Changing a nanobody against a hemerythrin-like protein

The target is a hemerythrin-like domain-containing protein from Rhodospirillales. The site lies mainly along one helix and the loop after it, where charged and hydrophobic side chains sit close together.

Target sequence: MAFIQWDKSFSVGTTALDADHRRLIEILNRIYDSWQIDPSKVELDQLFDELLDYTDGHFNREESKLAARDYADLAAHHAQHERLREMVMAFRARHLAGNKPDALTEDMAKFLKTWLMDHILVEDMKYKSLFTAQP

Starting nanobody: EVQLVESGGGLVQAGGSLRLFCAASGFTVSSYIMAWLRQAPGKRREWVALILKDGFILYADSVKDRFTISRDNAKNTVSLQMNSLKPEDTAIYFCARIGRSRVDLWGQGTQVTVSS

The two are predicted to dock like this:
């Protein structure tokens, strides 16, 4: 059973950004599944690299589309994206400090699920009409 | 020269309080994620508190509600207020600057000893 299952309620009105969000969900589901099978085998360095690389790409694409449409809350939206980047870096710092891998992986999974759900289902939905109003 | 210097450690009875200070030179503390970590005798180093560039704060569960990290941008310092201290809080406390993939700057540490 997937940790987060994509459905139509996640759609923000554009195929390109929906695909990005599905990919992020797939990454998080893989992390959670790996943690459930064997928490000691979760490759946290690869996870941090993958999350940072993909979220940078996704955030740049999203912010560019919002900027092109003069989204009024773009600065606040960008700040939320920067918060996620810093949280991933903070989790990496906790990992480097030698904290228990199981607790760190669980904390990270809980954070990422909550952040992703809140961001897509609440914050990204605020811009949905910018894309659904286009011919 | 880029460095971090901790101060404020000492001996305190259980239930007491201490305030640690970390003075930064060669860089601006608000431009980085800053952290306090600690290492007890014979134990691995563990994180205690983090303050993100935008001021968002994280605490380890073991110190949550007892410790407070703060940043003074004018003095270029980070501090850690430690209340309700327990013997298990005994450790060398380190101030750290967090880089992209590692802790990239450490202080020398300051000893905190909590007697029962």
């Amino acid at each position: 059973m997937a940790f987060i299952q994509w459905d139509k309620s996640f759609s923000v009105g554009t195929t390109a950004l929906d695909a990005d969000h599905r990919r992020l969900i797939e990454i998080l589901n893989r992390i959670y599944d790996s943690w459930q099978i064997d928490p000691s085998k979760v490759e946290l360095d690869q996870l941090f690299d993958e999350l940072l690389d993909y979220t940078d790409g996704h955030f740049n694409r999203e912010e560019s589309k919002l900027a092109a449409r003069d989204y009024a809350d773009l600065a606040a939206h960008h700040a939320q994206h920067e918060r996620l980047r810093e949280m991933v870096m903070a989790f990496r710092a906790r990992h480097l400090a030698g904290n228990k891998p199981d607790a760190l992986t669980e904390d990270m999974a809980k954070f990422l699920k909550t952040w992703l759900m809140d961001h897509i289902l609440v914050e990204d939905m605020k811009y949905k009409s910018l894309f659904t109003a286009q011919p | 020269e880029v460095q971090l210097v901790e101060s404020g450690g000492g001996l305190v009875q259980a239930g007491g309080s201490l305030r640690l200070f970390c003075a930064a030179s060669g860089f601006t503390v608000s431009s980085y994620i800053m952290a306090w970590l600690r290492q007890a005798p014979g134990k691995r180093r563990e994180w205690v508190a983090l303050i993100l560039k935008d001021g968002f704060i994280l605490y380890a569960d073991s110190v949550k509600d007892r410790f407070t990290i703060s940043r003074d941008n004018a003095k270029n310092t980070v501090s850690l207020q430690m209340n309700s201290l327990k013997p298990e809080d005994t450790a060398i406390y380190f101030c750290a600057r967090i880089g992209r993939s590692r802790v990239d700057l450490w202080g020398q540490g300051t000893q905190v000893t909590v007697s029962s």

Residues are numbered sequentially along each chain, not by an antibody scheme. All structures and binding outcomes here come from computation, and none has been measured. Each variant is built on the best design so far, called the reference, and compared with it.

At the start, the binder's CDR2 covers the target's Arg83, Glu86 and Met87, its CDR3 lies by Ala93, and its framework reaches Arg94, Ala97 and Asn99.

When I98L and S101N are introduced in CDR3, the predicted complex is weaker. In the reference, Ile98 rests on the target's Ala93, and Ser101 grazes its Arg92 and Leu96. The variant cannot be placed reliably, so its contacts offer no explanation. Neither change is kept.

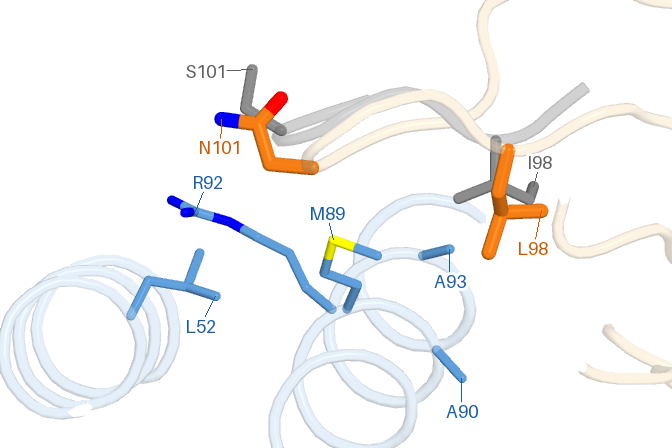
I98L and S101N near the target's Met89, Arg92 and Ala93, with old side chains gray, new ones orange and target residues blue. The close-ups each come from a single predicted structure, whose polar contacts are dashed; the text goes by what most predictions agree on, which may be fewer bonds.

In silico, R100F should not alter affinity for the target. Arg100 in CDR3 forms a salt bridge with the target's Asp56 but also sits near its positive Arg85. Phenylalanine gives up both and only brushes Met89, while the binder's Trp47 gains contact with Ala93. Losing an attraction and a repulsion together may roughly cancel out. The reference stays.

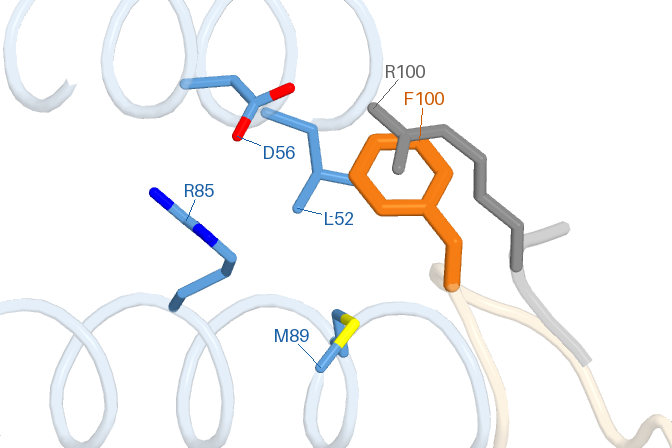
R100F with the target's Asp56, Arg85 and Met89.

With I98L and R102I, affinity is predicted to decrease. These CDR3 changes alter the branching of the side chain on the target's Ala93 and remove a charge at the edge of its Leu96. No dependable pose emerges, and the pair is dropped. Both weaker variants so far share I98L, which casts suspicion on it without isolating it.

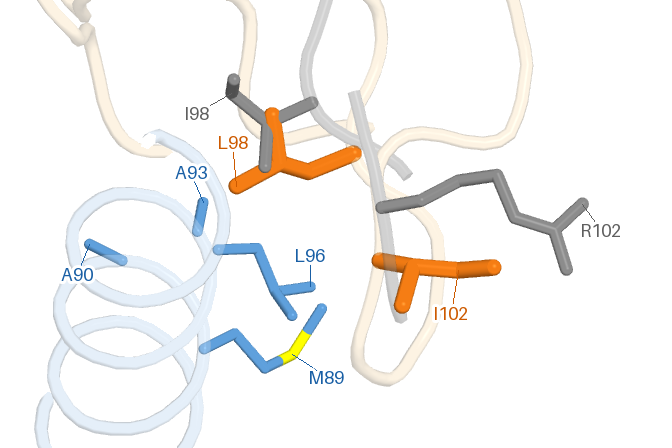
I98L and R102I beside the target's Ala93 and Leu96.

The binder with L50N is predicted to outbind the reference by a wide margin. Leu50 in CDR2 lies against the target's Ala90 and Arg94, whereas the polar asparagine only skims Met87. Elsewhere, the binder's Leu58 gains the target's Phe91, Ile98 gains Ala90, and Asp54 is no longer close to the like-charged Glu86. Against this, Arg100 loses its salt bridge and the binder's Asp61 nears the target's Asp107. Replacing the leucine may let the surrounding residues settle better on the helix. This variant becomes the reference.

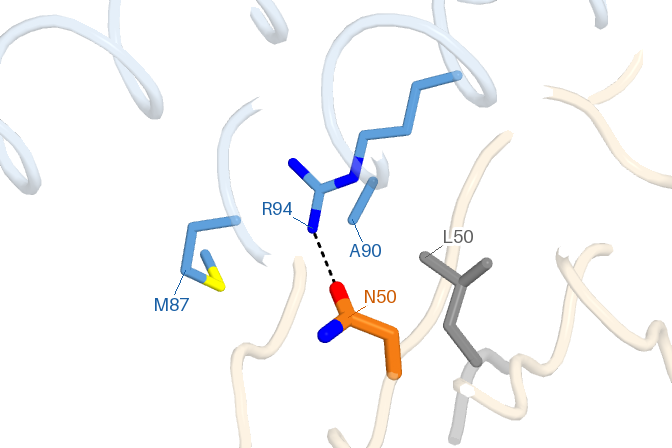
L50N with the target's Met87, Ala90 and Arg94.

Swap in D54E and R100K, and the modelled binding is much weaker. Asp54 in CDR2 pairs with the target's Arg83, while Arg100 now has only a glancing contact with Met89. Both changes preserve charge, yet the variant finds no trustworthy placement. A longer acid might fit that salt bridge poorly, though the lysine could also be responsible. Both are discarded.

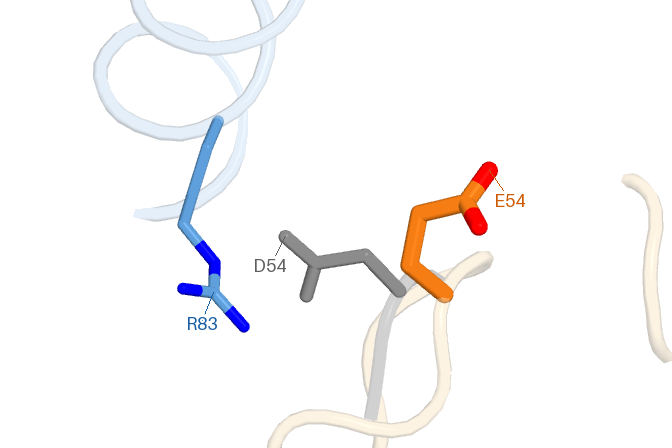
D54E beside the target's Arg83.

With the reference as the baseline, N50K and L58R sharply lower predicted affinity. They put two long, positive side chains into CDR2, where Asn50 borders the target's Met87 and Leu58 covers Met87 and Phe91. The new pose is uncertain, but burying charge on this hydrophobic patch, near the target's Arg94, is plausibly costly. The reference is unchanged.

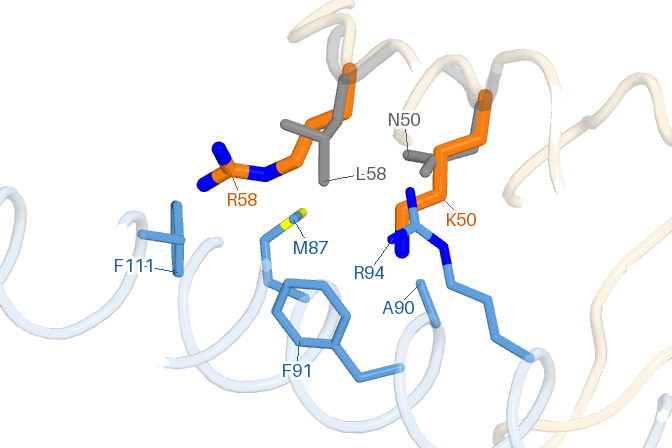
N50K and L58R, laid onto the earlier design's pose, with the target's Met87, Phe91 and Arg94.

When I98T and R102I are introduced, the computed complex is far weaker. Ile98 covers the target's Ala90 and Ala93, and Arg102 lightly meets Ala93 and Leu96. Threonine keeps isoleucine's branching but is smaller and polar, so it may suit those alanines poorly. With two changes and no reliable pose, that remains a guess. Neither is retained.

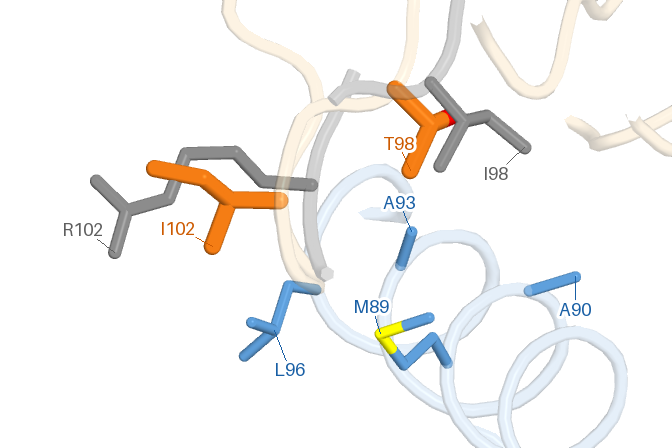
I98T and R102I near the target's Ala90, Ala93 and Leu96.

In silico, F56L should greatly lower affinity for the target. The ring of Phe56 in CDR2 spans the target's Arg83, Met87 and Phe111, and with leucine there is no longer a well-defined complex. Because this is a single change, the loss belongs to this position. Hydrophobicity alone seems insufficient, and a broad, flat ring is probably needed to cover all three. Phe56 stays.

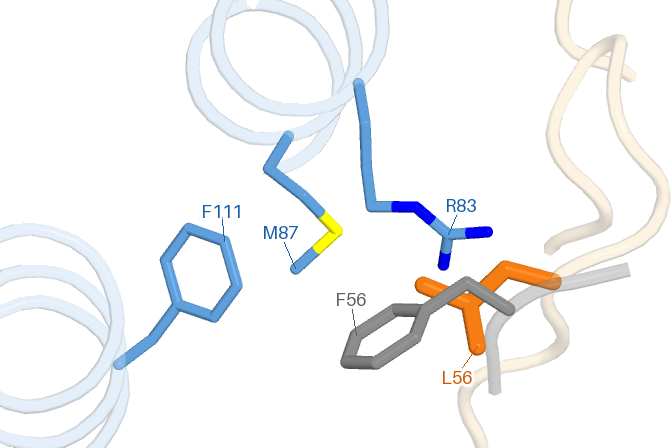
F56L among the target's Arg83, Met87 and Phe111.

With L52N and K53Y, predicted affinity falls steeply. In CDR2, Leu52 sits against the target's Glu86 and Met87, and Lys53 holds Glu86 through packing, a salt bridge and a backbone hydrogen bond. The variant's position on the target is unresolved. It removes a hydrophobic contact and a charge pair at once, and either loss could matter. Both changes are set aside.

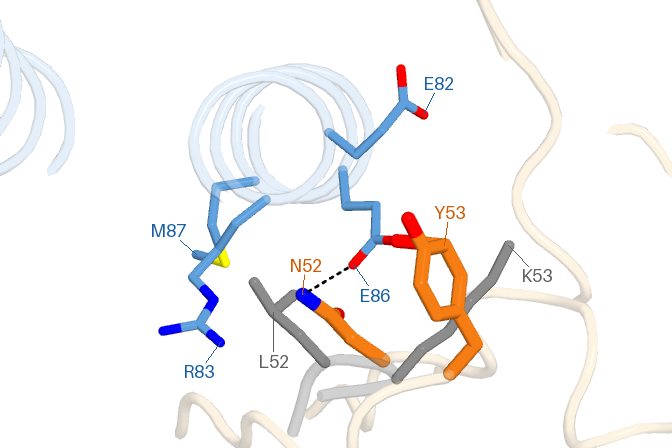
L52N and K53Y with the target's Glu86 and Met87.

The binder with R100E and S101G is expected to outbind the reference. Like the arginine before it, Glu100 grazes the target's Met89, and it also approaches Arg92. Gly101 gives up serine's packing on Arg92 but keeps the backbone hydrogen bond to Ala93. The binder's Arg102 now rests on Leu96, though close to the like-charged Arg92, while Trp47 loses a hydrogen bond to Asn99 and Ile98 leaves Ala90.

An acid may suit this arginine-bearing surface, and glycine may ease the loop's turn, but the mixed contacts do not settle which helps. Both changes pass into the new reference.

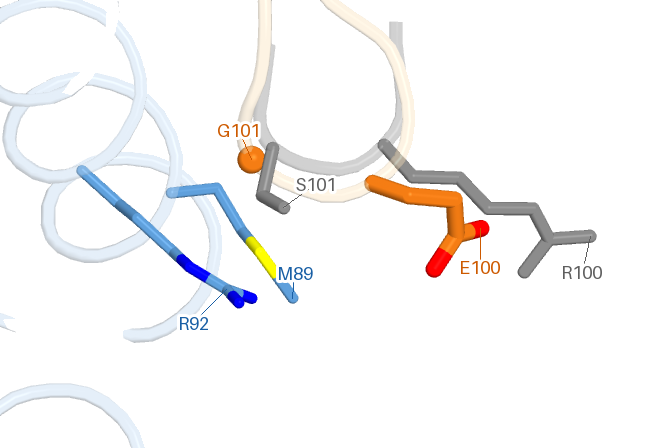
R100E and S101G beside the target's Met89 and Arg92.

Swap in K53L and I98L, and predicted binding ends up much weaker. Leu53 still touches the target's Glu86 but loses the salt bridge and backbone hydrogen bond, and the binder's Asp54 is again close to that acid. Leu98 reaches Ala90 as well as Ala93, while Arg102 comes off Leu96. Losing the positive partner for Glu86 is a likely cause, although I98L has also appeared only in weaker variants. The pair is dropped.

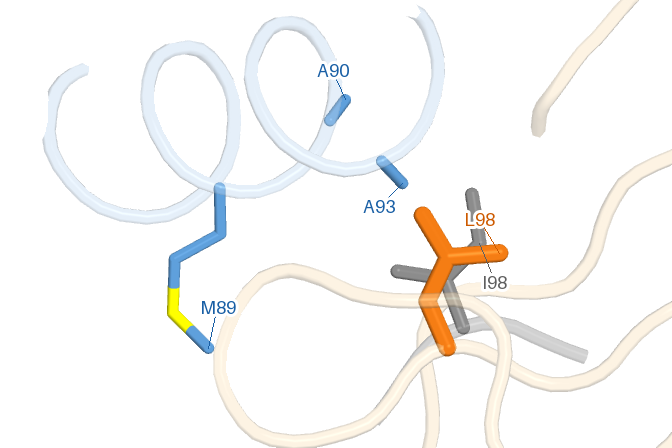
I98L with the target's Met89, Ala90 and Ala93.

Relative to the reference, I33L and G101P greatly reduce modelled affinity. In CDR1, position 33 shifts from the target's Glu86 to Met89 and Ala90. Pro101 leans on Arg92 but loses the backbone hydrogen bond to Ala93, perhaps because proline is rigid and has no amide hydrogen. A new salt bridge from Glu100 to the target's Arg85 and the restored bond from Trp47 to Asn99 do not make up the difference. Neither change is kept, and their separate effects are unknown.

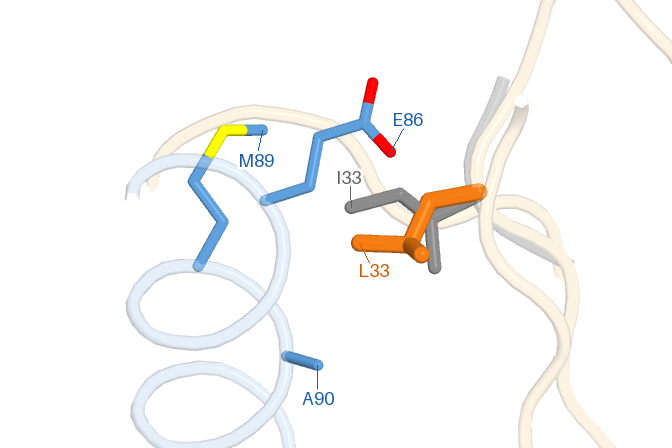
I33L with the target's Glu86, Met89 and Ala90.

When K53R and L58I are introduced, the predicted complex is about as tight as before. Arg53 preserves all of lysine's contacts with the target's Glu86 and adds a salt bridge to Glu82. Ile58 stays on Met87 but no longer reaches Phe91. A gain at one position may offset a loss at the other, or both may be minor. The reference stays.

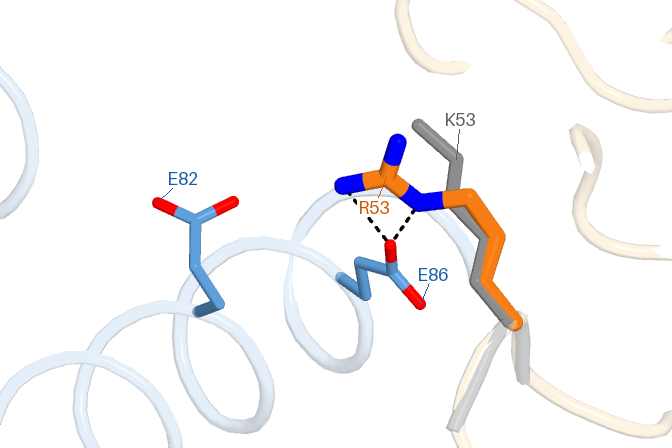
K53R with the target's Glu82 and Glu86.

In silico, K53R with L58H should raise affinity for the target. Arg53 holds the target's Glu86 as lysine does, this time without reaching Glu82, and the binder's Leu52 gains contact with Arg83. His58 keeps both Met87 and Phe91, and also meets Asp107 and hydrogen-bonds to it. This variant differs from the previous one only at position 58, so histidine is favored over isoleucine there. Its ring probably suits a hydrophobic patch with an acidic rim. Both changes are carried forward.

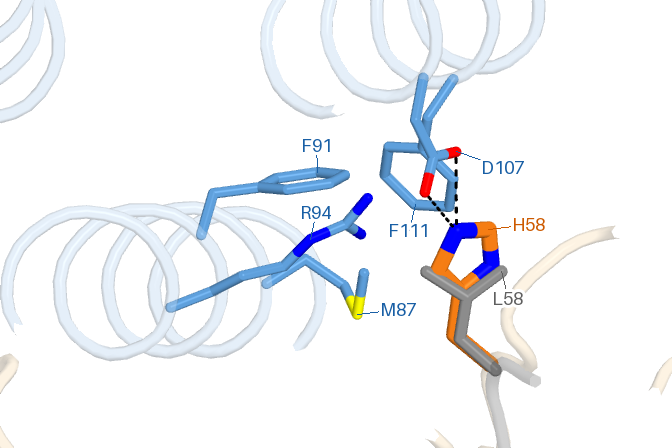
L58H with the target's Met87, Phe91 and Asp107.

With H58L and R102E, affinity is expected to decrease. Leu58 retains only the target's Met87, losing Phe91 and Asp107, and the binder's Leu52 slips off Arg83. Glu102 removes the like-charge pairing with Arg92 and lies against Leu96. The result fits a useful role for His58, though the effect of R102E is not isolated. The reference stands.

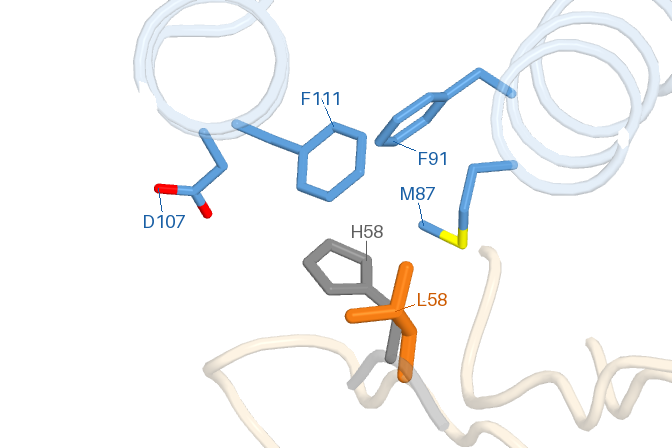
H58L with the target's Met87, Phe91 and Asp107.

The best design overall carries L50N, K53R, L58H, R100E and S101G. Its interface is modelled with confidence, and it is predicted to bind far better than the starting nanobody.

Final nanobody: EVQLVESGGGLVQAGGSLRLFCAASGFTVSSYIMAWLRQAPGKRREWVANILRDGFIHYADSVKDRFTISRDNAKNTVSLQMNSLKPEDTAIYFCARIGEGRVDLWGQGTQVTVSS

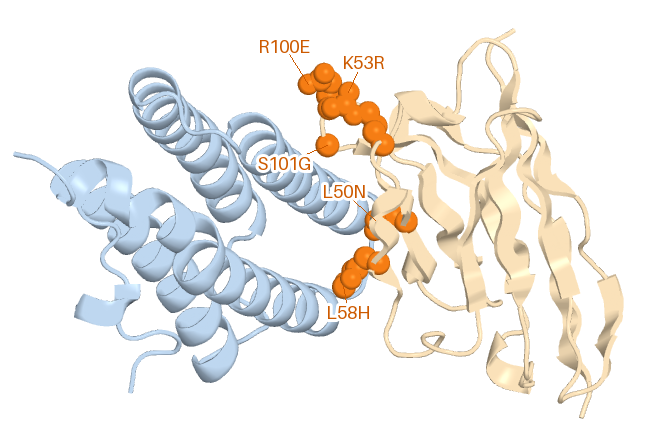
The final complex, with the target pale blue, the binder pale orange and the side chains that differ from the start as orange spheres.

The predictions favor a binder whose CDR2 carries most of the interface. They favor an aromatic ring at 56 across the target's Arg83, Met87 and Phe111, and histidine at 58 to cover Met87 and Phe91 while bonding to Asp107. Asparagine is clearly preferred to leucine at 50, despite making little contact itself. The better designs keep leucine at 52, lysine or arginine at 53 for the target's Glu86, and aspartate at 54 for its Arg83. They also keep Ile33 on Glu86, Ile98 on Ala93 and the backbone bond from 101 to Ala93, with Glu100 and Gly101 favored as a pair.

The clearest thing to avoid is trading Phe56 for leucine. Paired changes also argue, less directly, against an uncharged residue at 53, long positive side chains at 50 and 58 together, proline at 101, and replacing Ile98. Even swaps that preserve charge or hydrophobicity can lower predicted affinity here, so shape and reach seem to matter alongside chemistry.